The target is a DUF35 domain-containing protein.

Target sequence: MFSRVCKMSIEEQVIENAKNGKLLTHKCTECGYLHLSTAYFCRECGSKGFEDVLLDGIGKIATYTIITVPPAGFEKYTPYAFVVLEVDNSDLRISGFMAGIATPADLPVGTPAKITGFDERGIIIEKQ

Starting minibinder sequence: QYEWYDIRITPAGAYIIEVELKNGNYIAVLVDKDDPSKPYGVVVEKDEISEEEIRKIVEEVLNR

This is the structural model for those sequences.
């Protein structure tokens, strides 16, 4: 019996939560400011003390760029966009990838969107 | 010149670099770790920023 079983890494936790449509975040234990789980220190007060807070990965597209020349081996994902999601009820932004975006008409800024998964590119975001 | 920055490495070996500048501008940059001089995805939220300035930011962040 393990008193301390292998914990998933932060990266594994981000992946698992993204697959469930959630965003793993860190709340500063000193001042309460909310950060992405990749933050090394609180940008408000400088503390390194965090606790996990899980948000729904729902929001709207703040901005994006269409990937026209992907890295070698990633042509199979085209057309797609590298997008920034403004997460509802927070000041957080998260970057991810959205399939099926070939022109600006496919993705007006402000389009409602959500985290739906994770693949070799990173967090996957779809229109809501 | 940065309020903060963050670097993530994707399973495919790309860097995702996110930067908030002191002027409040937000930048997200997608870079192949094998060719960091040539970002293949750049997003800027507020004010325009030149490709040269983006490249310098990427070099500074990755060389720390």
């Amino acid at each position: 019996m393990f008193s301390r079983v292998c914990k998933m890494s932060i990266e594994e936790q981000v992946i698992e939560n993204a697959k469930n449509g959630k965003l793993l975040t860190h709340k500063c234990t000193e001042c309460g400011y909310l950060h992405l789980s990749t933050a090394y220190f609180c940008r408000e007060c400088g503390s390194k003390g965090f606790e996990d807070v899980l948000l729904d990965g729902i929001g709207k597209i703040a901005t994006y760029t269409i990937i026209t020349v992907p890295p070698a081996g990633f042509e199979k994902y085209t057309p797609y966009a590298f997008v920034v999601l403004e997460v509802d009820n927070s000041d957080l932004r998260i970057s991810g990838f959205m399939a099926g975006i070939a022109t600006p008409a496919d993705l007006p800024v402000g389009t409602p969107a959500k985290i739906t998964g994770f693949d070799e590119r990173g967090i996957i975001i779809e229109k809501q | 010149q940065y309020e903060w920055y963050d670097i993530r490495i994707t399973p495919a070996g790309a860097y995702i670099i996110e930067v908030e500048l002191k002027n409040g501008n937000y930048i997200a940059v997608l870079v192949d770790k094998d060719d960091p001089s040539k970002p293949y995805g750049v997003v800027v939220e507020k004010d325009e920023i030149s490709e040269e300035e983006i490249r310098k930011i990427v070099e500074e962040v990755l060389n720390r």

All structures and effects on binding described here are computed predictions, not laboratory measurements.

The binder's Val43 rests against the target's Thr63, Tyr64, Thr65, Phe82 and Val84. Should alanine in place of Val43 be avoided?

Prediction: No, it greatly boosts modelled binding. Alanine keeps only the contacts with target Thr63 and Tyr64, which suggests that valine crowds this spot. The mutant becomes the reference, the best design so far, on which further edits are made.

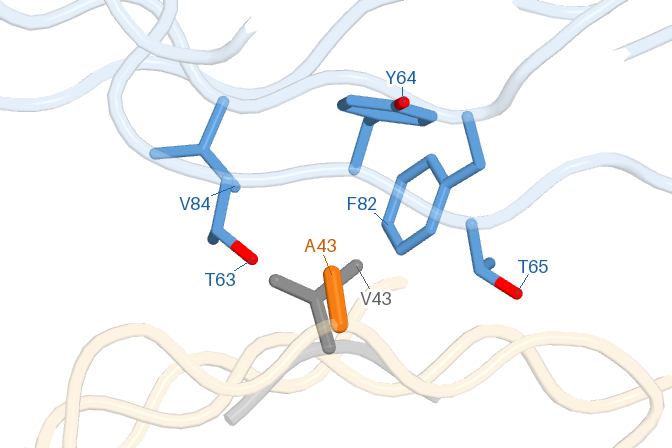
Alanine in place of Val43 near target Thr63, Tyr64 and Phe82, with the old side chain gray, the new one orange and target residues blue. Dashes in these pictures mark polar contacts in a single prediction; the description keeps to bonds found in a majority of the models.

Binder Gly41 just grazes the target's Thr65, Ile67 and Phe82. Would the binder bind better or worse with serine in place of Gly41?

Prediction: Far worse, as modelled. The binder shifts, its serine finds no lasting partner, and its Ala43 leaves target Thr63 and Tyr64. There is probably too little room here for a side chain. Glycine stays.

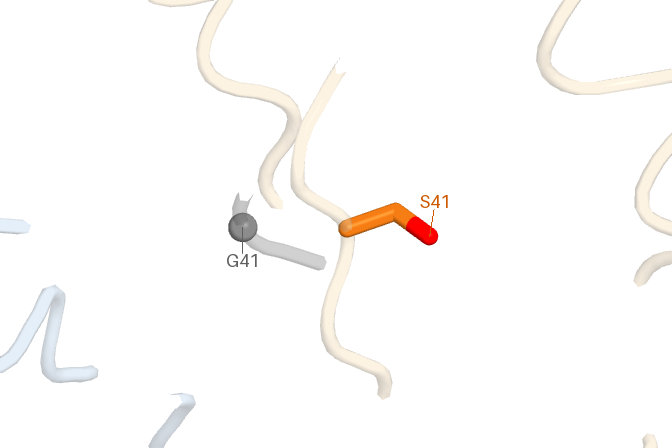
Serine in place of Gly41, with the old binder laid onto the new pose.

Binder Leu30 lies against the target's Phe82 and Phe97. If a mutant with isoleucine in place of Leu30 were built, would it beat the reference?

Prediction: Probably not; they are expected to be even. Isoleucine meets the same rings, and being equally large and hydrophobic, it seems to offer nothing new. Leucine stays.

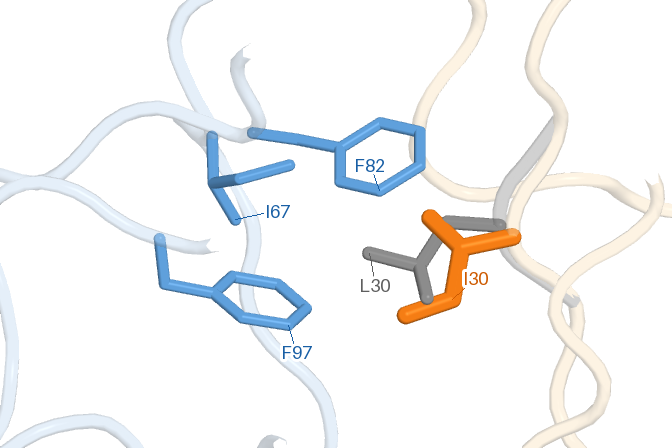
Isoleucine in place of Leu30 near target Ile67, Phe82 and Phe97.

Binder Thr10 touches target Arg121, and binder Pro11 touches target Phe118 and Glu120. Would a mutant with glycine in place of Thr10 and alanine in place of Pro11 bind less well than the reference?

Prediction: Yes, its computed binding is weaker. Glycine hardly reaches target Arg121, and alanine loses target Phe118, although it forms a backbone hydrogen bond with target Glu120. Lost packing and a looser turn may both contribute. Neither edit is kept.

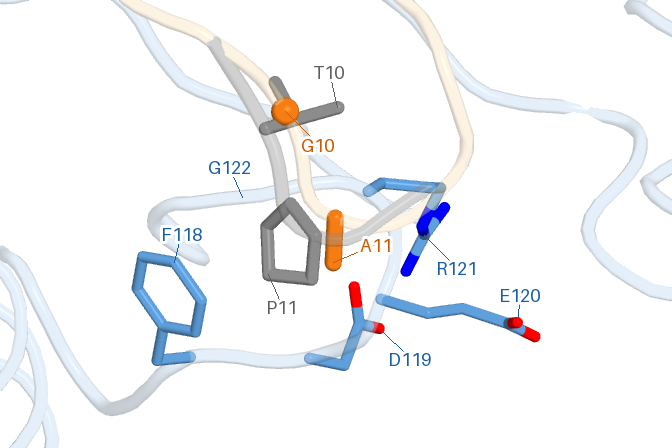
Glycine in place of Thr10 and alanine in place of Pro11 near target Phe118, Glu120 and Arg121.

Binder Glu18 hydrogen-bonds to the side chain and backbone of target Ser95, while binder Val42 only brushes target Thr65. Do proline in place of Glu18 and methionine in place of Val42 leave binding better or worse?

Prediction: Far worse in the model, with no reliable placement of the binder and so no contacts to interpret. Proline cannot make glutamate's hydrogen bonds and may distort the strand, but the methionine could also be responsible. Both edits are dropped.

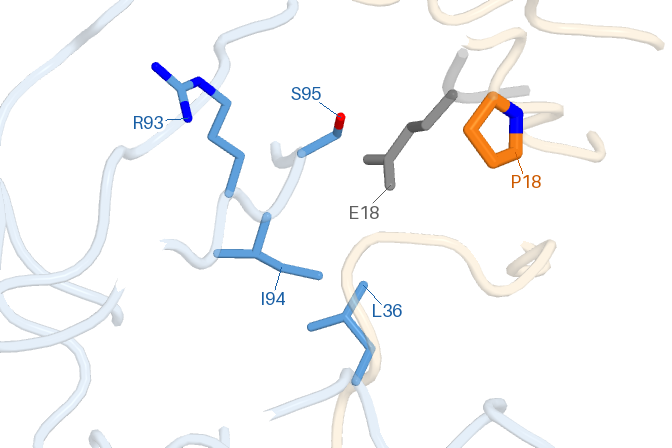
Proline in place of Glu18, laid onto the earlier pose near target Leu36, Arg93, Ile94 and Ser95.

Binder Ala43 meets target Thr63 and Tyr64. Binder Glu45 touches the target's Ala62 and Thr63 and forms a salt bridge with its Arg93, close to its like-charged Glu86. Imagine valine in place of Ala43 and phenylalanine in place of Glu45: how would affinity compare?

Prediction: Much lower predicted affinity than the reference, and the binder's position is uncertain. Valine has already fared poorly here, and losing the salt bridge may add to the cost. The reference stands.

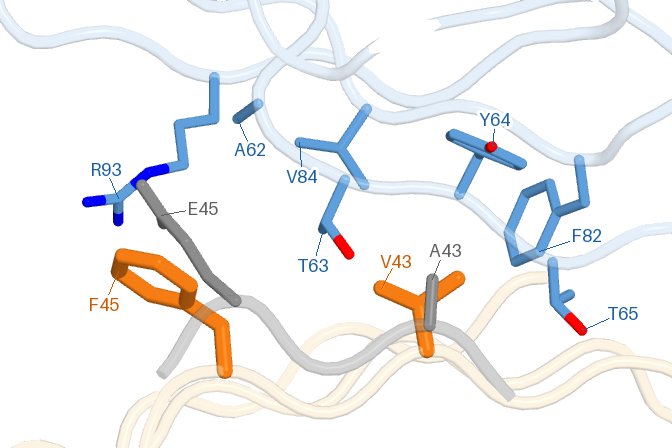
Valine in place of Ala43 and phenylalanine in place of Glu45 near target Thr63, Tyr64 and Arg93.

Binder Tyr26 leans on target Val84 and Arg93, the arginine that also pairs with binder Glu45. Should glutamate in place of Tyr26, together with aspartate in place of Glu45, be avoided?

Prediction: Not necessarily; the pair is modelled as neutral. Both acids form salt bridges with target Arg93, perhaps offsetting the packing lost at target Val84 and Ala62. Neither is carried forward.

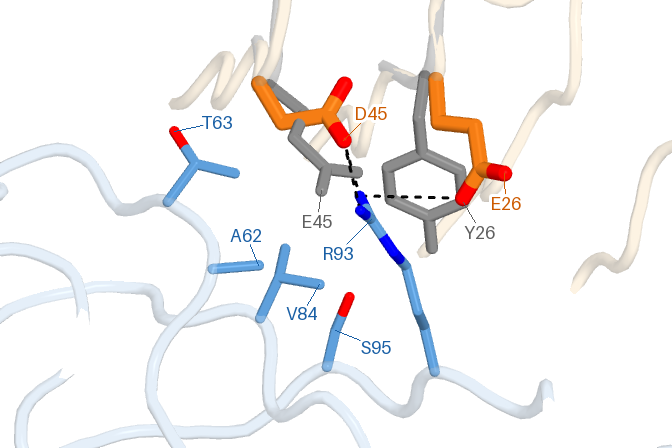
Glutamate in place of Tyr26 and aspartate in place of Glu45 near target Thr63, Val84 and Arg93.

Binder Ile16 nestles against target Phe82 and Phe97, and binder Glu45 pairs with target Arg93. Would the binder bind better or worse with histidine in place of Ile16 and glutamine in place of Glu45?

Prediction: Far worse binding is expected, despite new hydrogen bonds from histidine to target Ser95 and from glutamine to target Glu86 and Arg93. The contact with target Phe97 and the salt bridge both go. A polar ring on a hydrophobic patch, the missing charge, or both could explain it. Both edits are dropped.

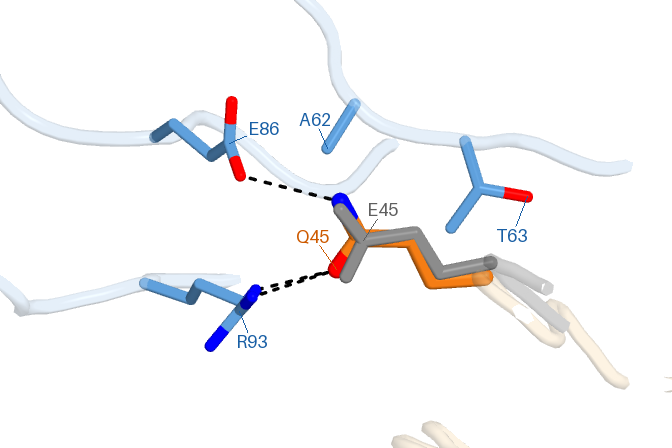
Glutamine in place of Glu45 near target Thr63, Glu86 and Arg93.

Binder Ala43 sits against target Thr63 and Tyr64. If built, would a mutant with serine in place of Ala43 beat the reference?

Prediction: Probably not; it is predicted to fall short. Serine hydrogen-bonds to the backbone of target Thr65 and Phe82 but loses target Thr63. Those bonds may not repay the cost of stripping water from a hydroxyl in so tight a space. Alanine stays.

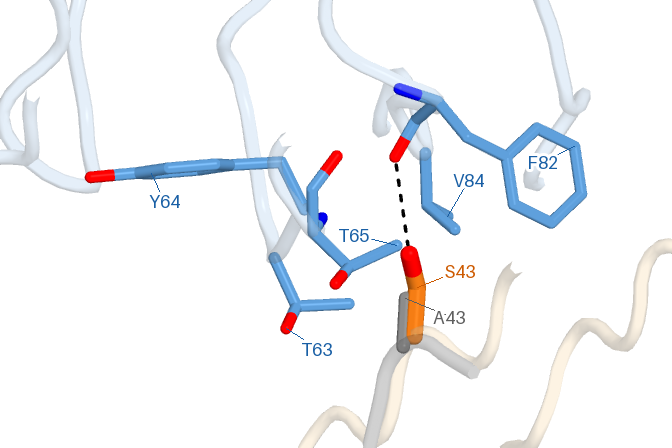
Serine in place of Ala43 near target Thr63, Tyr64, Thr65 and Phe82.

Ile9, in the binder's first strand, has no lasting contact with the target. Would a mutant with proline in place of Ile9 bind less well than the reference?

Prediction: No, it is expected to bind better. Proline has no steady partner either, but other contacts rearrange: binder Tyr40 gains target Pro70, for instance, while binder Thr10 loses target Arg121. The contacts give no clear explanation, though proline may stiffen the approach to the turn. This mutant becomes the reference.

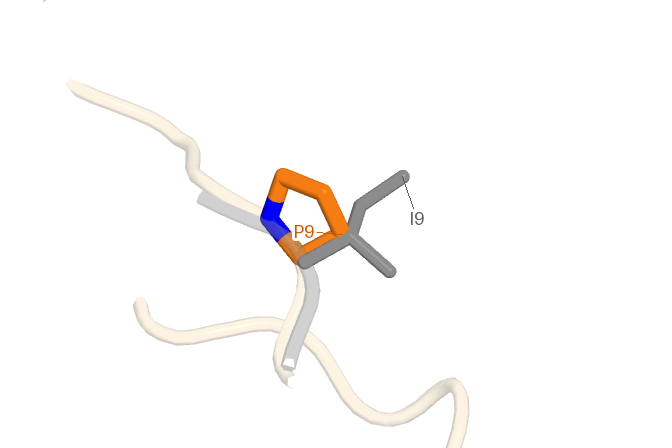
Proline in place of the binder's Ile9.

Binder Tyr26 still lies on target Val84 and Arg93. Does aspartate in place of Tyr26 leave binding better or worse?

Prediction: Neither; computed binding looks about equal. Aspartate trades the ring's packing for a salt bridge with target Arg93, and binder Glu20 gains one with target Arg43. Charge pairing apparently can substitute for packing here. The reference is unchanged.

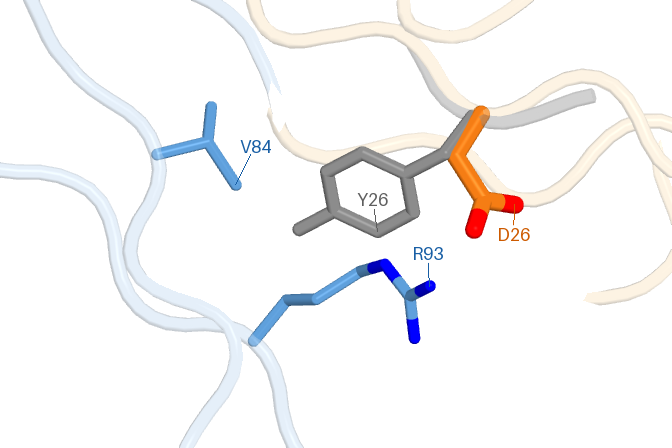
Aspartate in place of Tyr26 near target Val84 and Arg93.

Binder Ile16 now touches target Phe82 and Ser95. Imagine a mutant differing only by methionine in place of Ile16: how would its affinity compare?

Prediction: Much lower predicted affinity. Methionine keeps those contacts and adds target Phe97, while binder Tyr40 loses target Pro70, which hardly explains so large a drop. Isoleucine's compact, branched shape may support the strand better than a flexible chain does. Isoleucine stays.

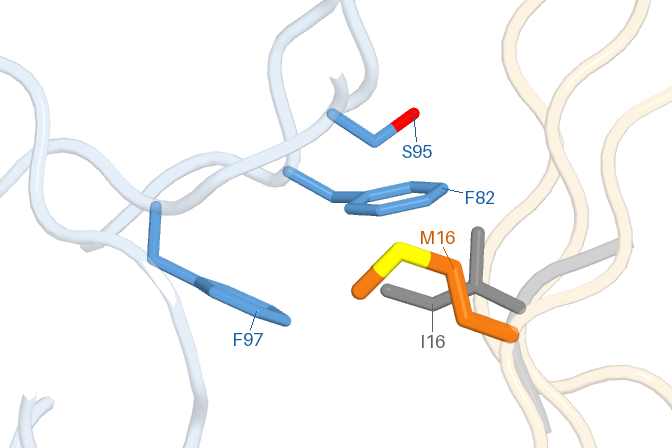
Methionine in place of Ile16 near target Phe82, Ser95 and Phe97.

Binder Arg8 hydrogen-bonds to the backbone of target Ser95. Should proline in place of Arg8 be avoided?

Prediction: Yes, modelled binding drops sharply. The hydrogen bond disappears and the binder shifts, pulling its Pro11 off target Phe118 and Glu120 and its Leu30 off target Phe97. Consecutive prolines probably deform the strand. Arginine stays.

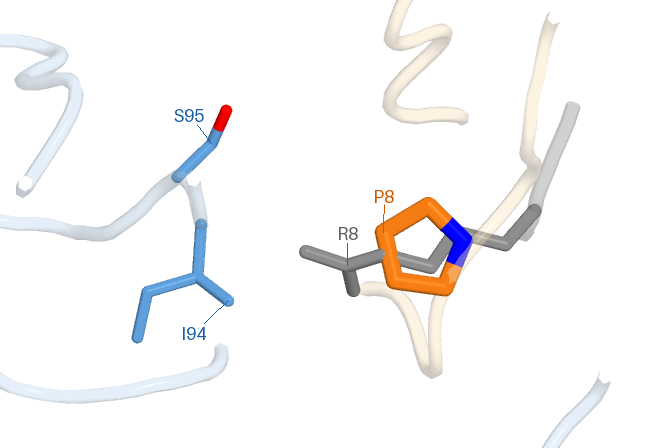
Proline in place of Arg8 near target Ile94 and Ser95.

Binder Glu18 hydrogen-bonds to target Ser95, and binder Glu45 pairs with target Arg93. Would the binder bind better or worse with phenylalanine in place of Glu18 and isoleucine in place of Glu45?

Prediction: Far worse, as computed. The new side chains touch the same target residues as the old, but without the hydrogen bonds or the salt bridge. Nonpolar contact seems a poor substitute at one or both sites. Neither edit is kept.

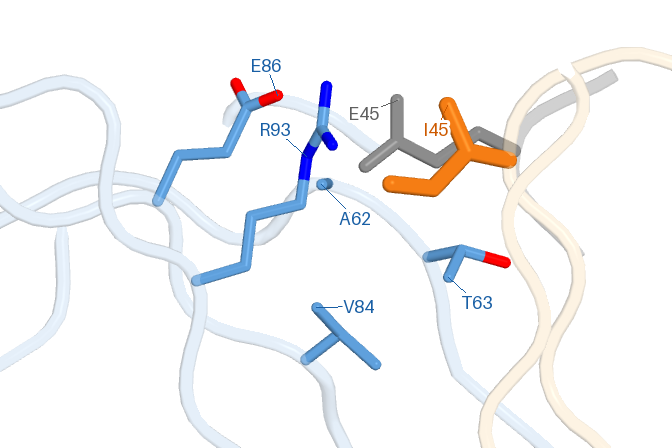
Isoleucine in place of Glu45 near target Ala62, Thr63 and Arg93.

Binder Tyr26 contacts target Val84 and Arg93, and binder Leu30 contacts target Phe82 and Phe97. Would a mutant built with phenylalanine in place of both Tyr26 and Leu30 beat the reference?

Prediction: Most likely, yes; predicted binding improves. Binder Phe26 keeps tyrosine's contacts, while binder Phe30 keeps leucine's and also reaches target Ile67 and Pro71. Fuller coverage of this hydrophobic patch is a plausible reason, although neither edit is tested alone. Both enter the reference.

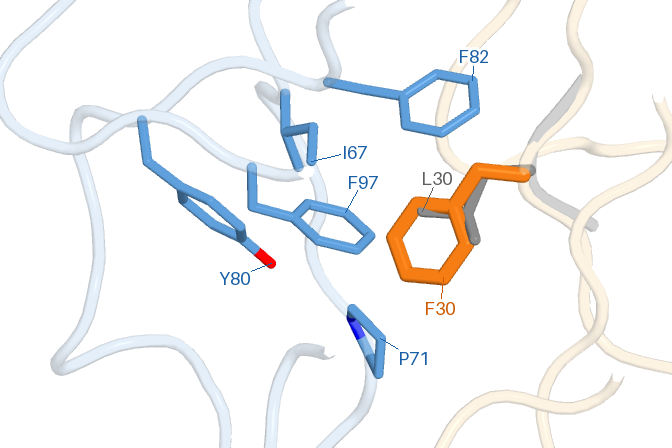
Phenylalanine in place of Leu30 near target Ile67, Pro71, Phe82 and Phe97.

Binder Phe30 spans target Ile67, Pro71, Phe82 and Phe97, and binder Ala43 meets target Thr63 and Tyr64. Would a mutant with proline in place of Phe30 and valine in place of Ala43 bind less well?

Prediction: Yes, far less well in the model, and no dependable bound arrangement emerges. Proline removes the aromatic ring and may disrupt the strand, while valine probably restores the crowding. The reference stands.

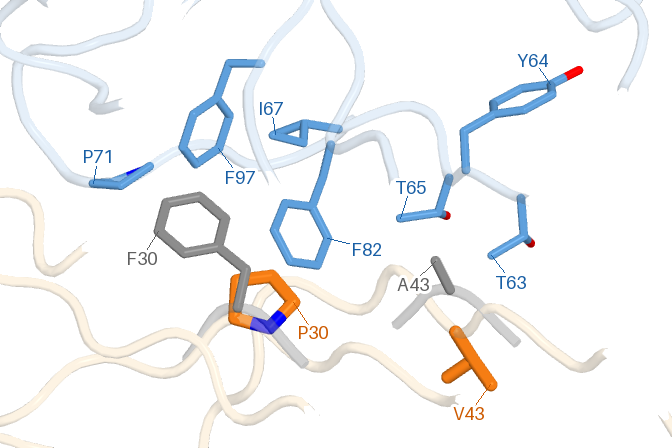
Proline in place of Phe30 and valine in place of Ala43, laid onto the earlier pose near target Tyr64, Ile67, Phe82 and Phe97.

Neither Glu20 nor Arg64 of the binder touches the target consistently. Do aspartate in place of Glu20 and glutamine in place of Arg64 leave binding better or worse?

Prediction: Better, as modelled. Aspartate forms a salt bridge with target Arg43, while glutamine has no regular partner. The binder's Trp4, Asp6 and Glu18 gain packing against target Phe41, Leu36 and Ser95, respectively. The shorter acid may help seat this edge of the binder, but its effect cannot be separated from glutamine's. Both edits are kept.

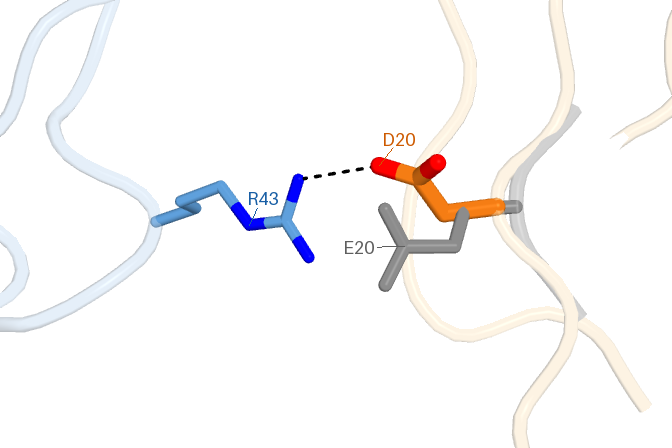
Aspartate in place of Glu20 near target Arg43.

This mutant is the best design overall and is predicted to bind far better than the start, with a confidently modelled interface. It carries forward Pro9, Asp20, Phe26, Phe30, Ala43 and Gln64.

Final sequence: QYEWYDIRPTPAGAYIIEVDLKNGNFIAVFVDKDDPSKPYGVAVEKDEISEEEIRKIVEEVLNQ

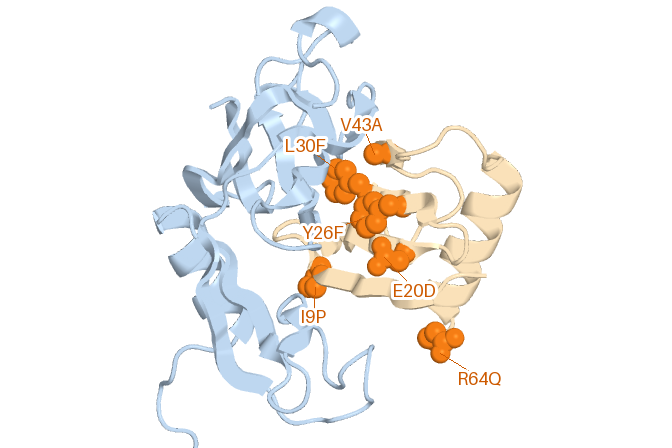
The final complex, with the target pale blue, the binder pale orange and side chains that differ from the start as orange spheres.

The predictions favor a binder whose strands cover the hydrophobic patch around target Phe82 and Phe97 with closely fitting side chains: branched Ile16, small Ala28 and aromatic Phe30, the last supported only alongside Phe26. Facing target Thr63 to Thr65, they favor very small binder residues, glycine at 41 and alanine at 43. Binder Trp4, Pro11 and Tyr40 supply further packing, and Pro9 seems to help indirectly.

Around this core, the predictions favor acids on the binder: Glu18 for target Ser95, Asp20 for target Arg43, and glutamate or aspartate at 45 for target Arg93, though the evidence for each comes from paired edits. Binder position 26 accepts either an aromatic ring or an acid. They disfavor serine at binder position 41, valine or serine at 43, methionine at 16 and proline at 8. Paired edits also caution against histidine at 16, proline at 18 or 30, trimming residues 10 and 11, and removing the charge at 18 or 45.